Target, acyl carrier protein from Pseudomonas viridiflava: MDAEANREELTQEIIELFVSIIGFTPREAVSAQTNFIKDFDIIDDDLTCFMMQVKWRYKLNPDPGWQKIETIDEVVNLVMGKR

Starting binder, a 94-residue minibinder: MSEEDKEYVERIRALIKEAAEELKKSKDPSVIIKLILFLADILVNFLQEHEDEESEEIAEELKDMVSEYVKEFFRRRRAERRRERRRRRRRRRR

In silico complex, binder last:
Amino acid sequence: MDAEANREELTQEIIELFVSIIGFTPREAVSAQTNFIKDFDIIDDDLTCFMMQVKWRYKLNPDPGWQKIETIDEVVNLVMGKR
Amino acid sequence: MSEEDKEYVERIRALIKEAAEELKKSKDPSVIIKLILFLADILVNFLQEHEDEESEEIAEELKDMVSEYVKEFFRRRRAERRRERRRRRRRRRR
């Protein structure tokens, strides 16, 4: 199982998690390039809600350093690097 | 898990449930959801350190419970955004 296949699978999992939690966007409207702020006006507290779910699902460290994360792809990078 | 650890877990769970009731009726749910997430994260980390089946089951139950609170929070945010868009349209038409 190569790293690129793992990355794509992880990307889809994170997108599905995002759609499930947000609850007001169709799955096909979200991609790795989706920007939380520009596309959904998700900032500060809203982003923290989602990132906490990511932290728990992938068992990331208590302080995963997500203050500068803006896109789904950057969340994938965080999980790949902390896994 | 020790009896003291179990008592600690139950106290934090009670606080989370109380905060969740306030979430339903609060005019500023962002403050309440942050409190819920803060308490839940403390408890999840505490439970994960124990690495036994009972602690894992409690942690999974907690994560599921909080996920539902977060979904409710976003549902309310969507409704608020819709109302704000309608107010802006009405003002522009005048």

The site is a mostly helical face of the target, with a nonpolar stretch through I21, I22, C49, M52 and W56. The target's acidic D41, D45 and D46 lie toward one end, and its basic K55, R57 and K59 toward the other. The binder covers this face with its second and third helices. All structures and binding outcomes here come from computation, and none has been measured.

Each mutant is built on the running best, initially the starting binder. Substitutions always refer to the binder.

Should K34M/F74I be made, recognition of the target is predicted to improve. On helix 2, K34 forms a salt bridge with target D45, whereas methionine lies against D45 and T48. On helix 3, isoleucine keeps the contacts of F74 with target I21, I22 and D46 but lets go of C49. Binder Q48 also gains contact with target K59. The new nonpolar side chains may fit well enough to offset the lost salt bridge, though neither can be credited alone. This mutant becomes the running best.

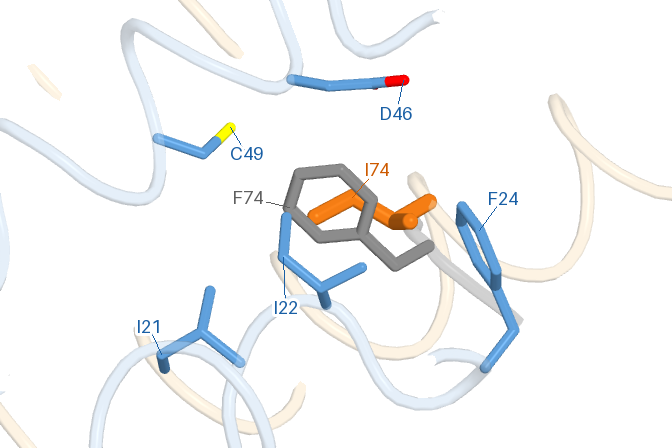
F74I near target I21, I22, F24, D46 and C49, with the old side chain in gray, the new one in orange and target residues in blue. Throughout, dashed lines are the polar contacts of just the one model drawn; only those that persist from model to model count as bonds in the text.

Relative to the running best, A40Q/D41N makes a much poorer predicted binder, with no reliable placement on the target. Both positions are on helix 2. A40 rests against target W56, while binder D41 touches M52, pairs with K55 and hydrogen-bonds to W56. Glutamine may crowd the tryptophan, and asparagine lacks the charge for a salt bridge. Either could explain the loss, and the pair is dropped.

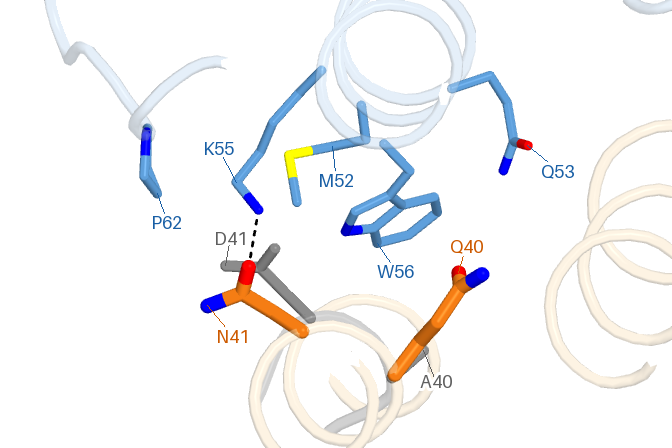
A40Q/D41N with target M52, K55 and W56.

A40Y/R77Q in the binder: predicted to bind far worse than the running best. Tyrosine puts a large ring where alanine meets target W56, and glutamine removes the helix 3 charge that pairs with target D45 and D46. The model finds no convincing arrangement of the complex, so crowding and lost attraction are only possible causes. Neither substitution is kept.

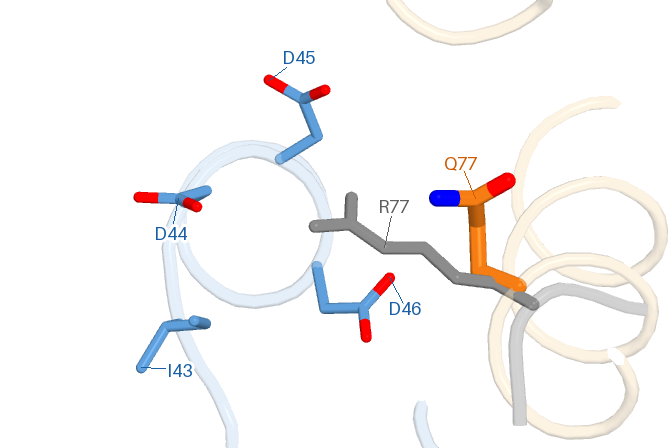
R77Q beside target D44, D45 and D46.

The D41W/V44I mutant, modelled with the target, appears to be a much weaker binder. Tryptophan touches target M52, K55, W56 and P62, but gives up the aspartate's salt bridge and hydrogen bond. One turn along helix 2, isoleucine meets W56 as valine does. Broader nonpolar contact seemingly fails to replace the polar bonds, although this pair cannot separate the two substitutions. The running best stands.

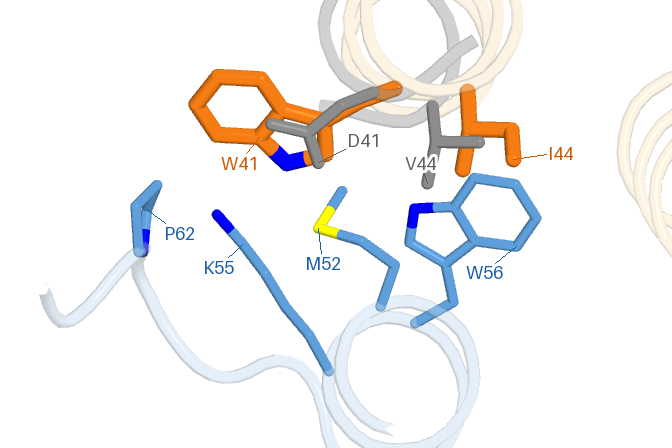
D41W/V44I with target M52, K55, W56 and P62.

The takeaway for L37E is that predicted binding deteriorates sharply. Leucine on helix 2 covers target C49 and M52. Glutamate retains only C49, and binder M34 loses its contacts with target D45 and T48. A carboxylate is costly to strip of water, so this nonpolar patch probably suits it poorly. Leucine stays.

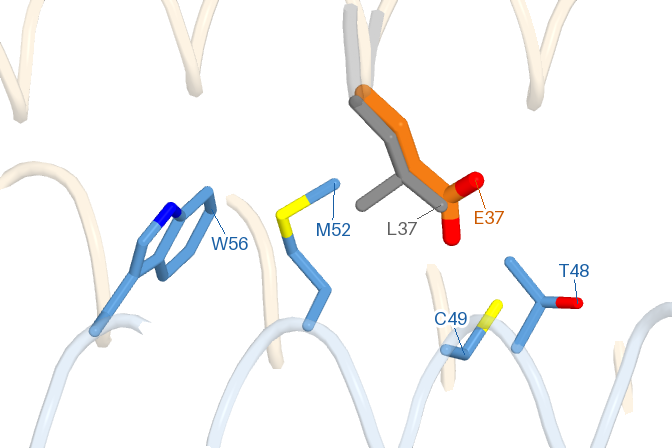
L37E facing target T48, C49, M52 and W56.

With D41G/K71Y, recognition of the target is expected to fall steeply, and the modelled position of the binder becomes uncertain. Glycine removes the side chain that bonds to target K55 and W56, and it also tends to destabilize helices. Tyrosine replaces a helix 3 lysine that hydrogen-bonds to target S20 and touches I21. Both helices are altered at a polar contact, so the cause cannot be assigned to one. The mutant is set aside.

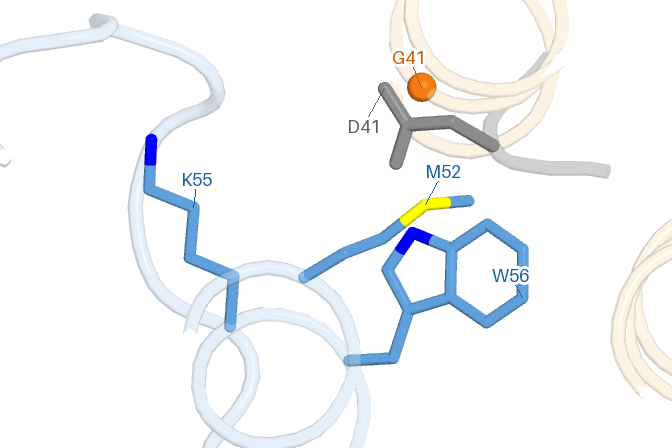
D41G with target M52, K55 and W56.

Compared with the running best, V44I on its own gives a better predicted binder. The side chain still lies against target W56, now with an extra carbon, and binder Q48 gains a hydrogen bond to the W56 backbone. A snugger fit around the tryptophan is a plausible reason. The result also points to D41W as the damaging half of the earlier pair. V44I joins the running best.

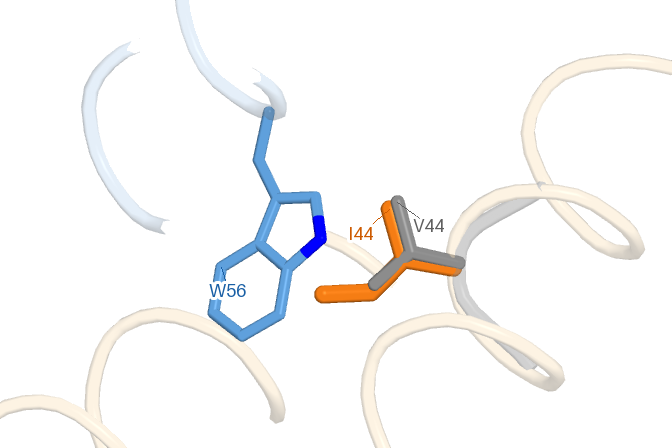
V44I against target W56.

V70I in the binder: likely on par with the running best, according to the prediction. Valine on helix 3 touches target C49, and isoleucine reaches Q53 as well. The added contact brings no evident benefit, and the substitution is not adopted.

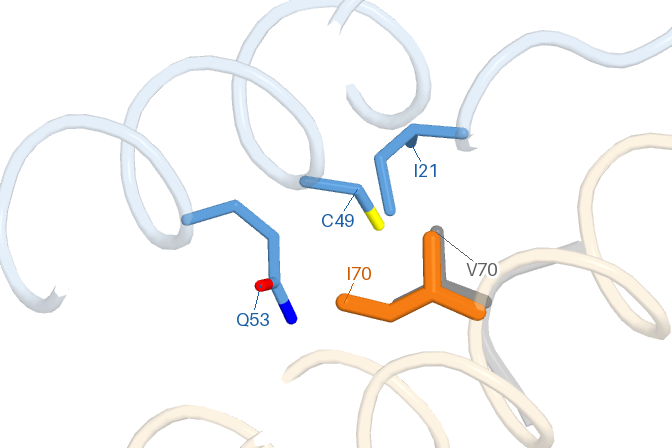
V70I with target I21, C49 and Q53.

Modelled in complex with the target, the R85K mutant seems no different as a binder. R85, far along helix 3, forms a salt bridge with the target's D41, a loop residue. Lysine keeps the charge but makes no lasting contact. This peripheral bridge is probably exposed to water and worth little. The running best is unchanged.

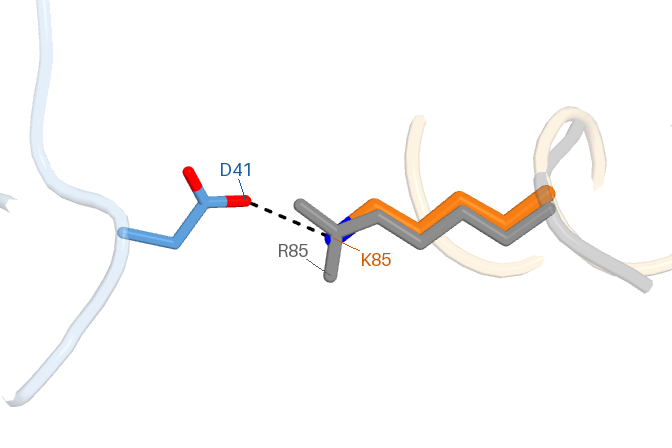
R85K near target D41.

For L37S/V66L, the takeaway is a large drop in predicted binding. Serine keeps target M52 and adds a hydrogen bond to K55, but leaves C49, while binder M34 loses target T48. On helix 3, leucine contacts W56 just as V66 does. Like glutamate, serine may cover the patch under position 37 poorly, though extra bulk at 66 could also contribute. Both are discarded.

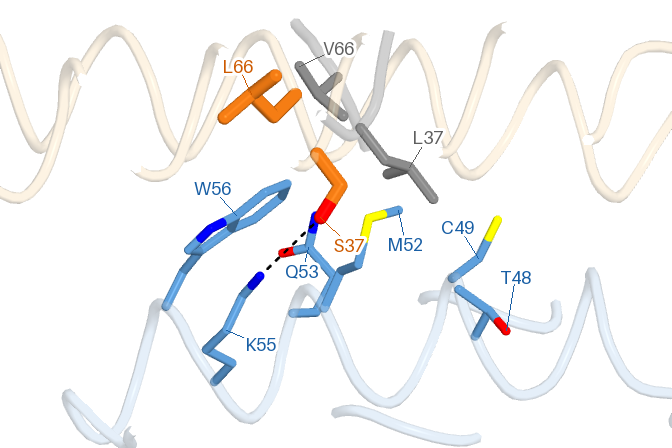
L37S/V66L with target C49, M52, K55 and W56.

If L37M/A40E is introduced, recognition is predicted to deteriorate greatly, and no trustworthy model of the complex emerges. Methionine preserves the nonpolar character of the leucine facing target C49 and M52, whereas glutamate brings bulk and charge to the alanine's place beside W56. That makes A40E the likelier culprit on chemical grounds, but methionine is not cleared. The pair is not carried forward.

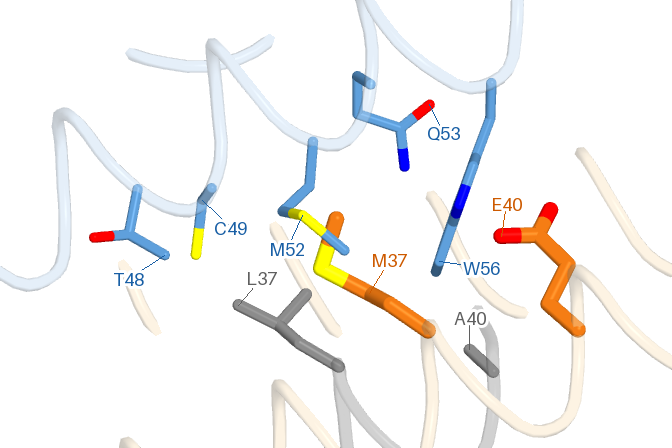
L37M/A40E with target C49, M52 and W56.

Set against the running best, D41F/F73I yields a far poorer predicted binder whose docking is unresolved. Phenylalanine at 41 can make neither of the aspartate's polar bonds to target K55 and W56. Isoleucine at 73 removes a helix 3 ring that lies against target D45 and C49. The loss matches the other mutants lacking this aspartate, though F73I may share responsibility. Neither is retained.

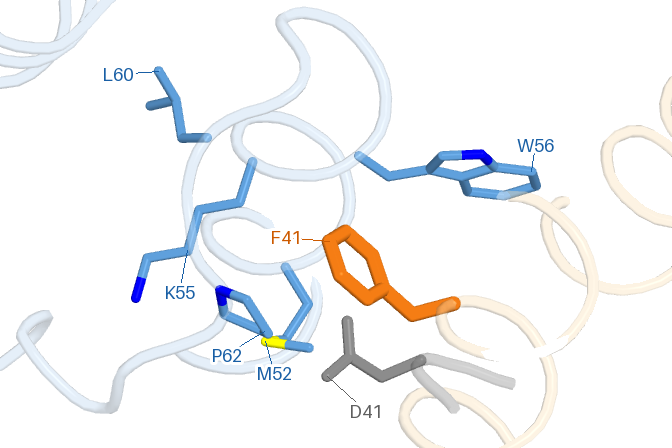
D41F with target M52, K55, W56 and P62.

R85V in the binder: expected to bind about as well as the running best. Valine abandons the salt bridge with target D41 and has no stable partner, and binder R81 loses contact with target I43. Even the positive charge at 85 thus appears dispensable. With no gain, arginine remains.

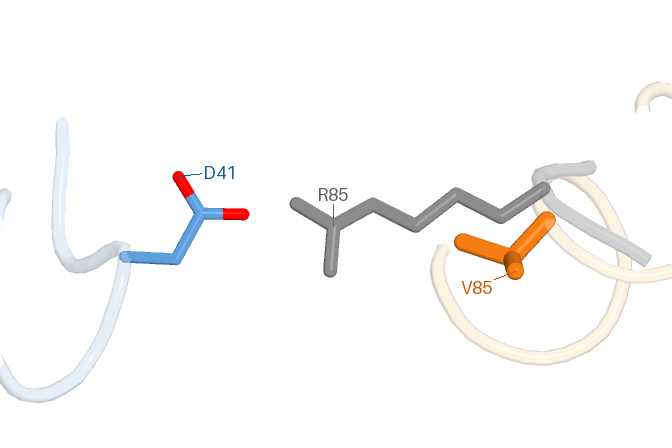
R85V near target D41.

The modelled R85M mutant appears to bind much as the running best does. Methionine has much of arginine's length, but it cannot pair with target D41 and settles on no other target residue. A long nonpolar side chain seems to offer nothing here, and it is passed over.

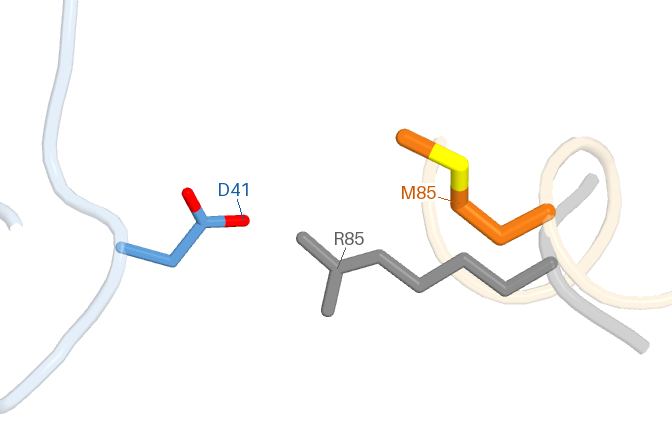
R85M near target D41.

The takeaway for R85N is that predicted binding holds steady. The short, polar asparagine makes no persistent contact in place of the bridge to target D41, and binder R81 again loses target I43. Position 85 looks indifferent to side-chain chemistry, and the running best stays as it is.

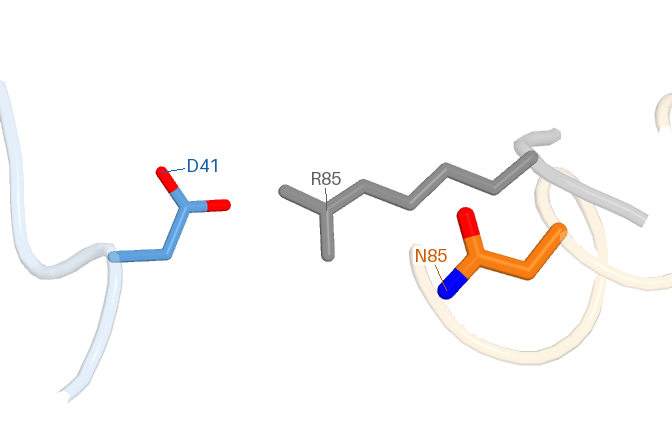
R85N near target D41.

Should V70M be made, recognition of the target is expected to improve. Where valine touches only target C49, methionine also reaches I21, Q53 and W56. Binder D64 gains a salt bridge with target R57, and the backbone of binder K63 a hydrogen bond to Q53, while binder L37 loses M52 and binder K71 loses I21. Isoleucine also reached Q53, without benefit, so the advantage may come from a longer, flexible chain that extends to I21 and W56. V70M enters the running best.

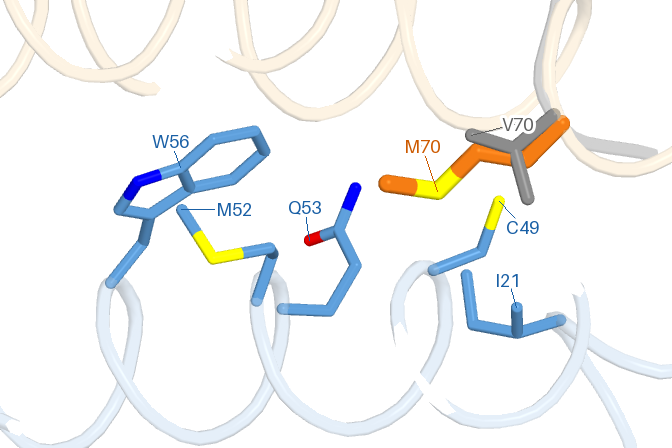
V70M among target I21, C49, M52, Q53 and W56.

Relative to the running best, K63I/S67A makes a better predicted binder. Both positions are on helix 3. Isoleucine keeps the lysine's contacts with target W56 and R57 and its backbone hydrogen bond to Q53. Alanine, like serine, only grazes I21 and Q53, and now brushes R57 too. Elsewhere, binder E56 pairs with target K59 and binder K71 hydrogen-bonds to target S20. Removing a positive charge beside R57 may help, as may alanine's preference for helices, but the two effects are not separated. Both substitutions are kept.

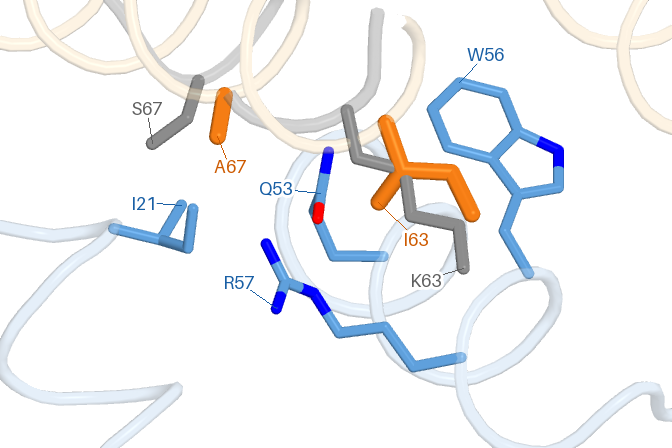
K63I/S67A with target I21, Q53, W56 and R57.

The overall best design carries K34M/V44I/K63I/S67A/V70M/F74I. It is predicted to bind far better than the starting binder, and its interface is modelled with confidence.

Final binder: MSEEDKEYVERIRALIKEAAEELKKSKDPSVIIMLILFLADILINFLQEHEDEESEEIAEELIDMVAEYMKEFIRRRRAERRRERRRRRRRRRR

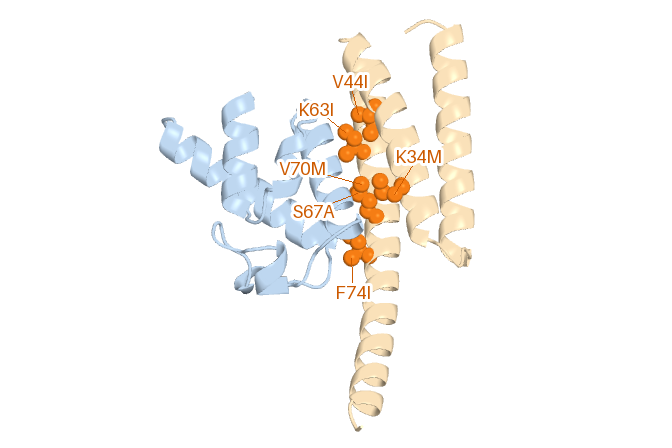
The final complex, with the target in pale blue, the binder in pale orange and side chains that differ from the start as orange spheres.

For this target, the predictions favor close nonpolar cover of W56 and the surface running through C49 to I21 and I22. Binder A40, I44, I63, V66 and M70 surround the tryptophan, L37 meets C49, and I74 covers I21 and I22. The clearest individual gains come from isoleucine at 44 and the long, flexible methionine at 70. M34, I63, A67 and I74 are supported only as members of pairs.

The predictions also favor complementary charges around this core, especially binder D41, which bonds to target K55 and W56. In the final model, binder E56 and D64 pair with target K59 and R57, and binder R77 with target D45. Position 85 tolerates every replacement tried and gains from none.

The changes to avoid are an acidic, and probably any polar, side chain at 37, larger residues at 40, and loss of the aspartate at 41. Only L37E is shown to hurt predicted binding on its own. The warnings for 40 and 41 rest on double mutants, all of which fare much worse in the models.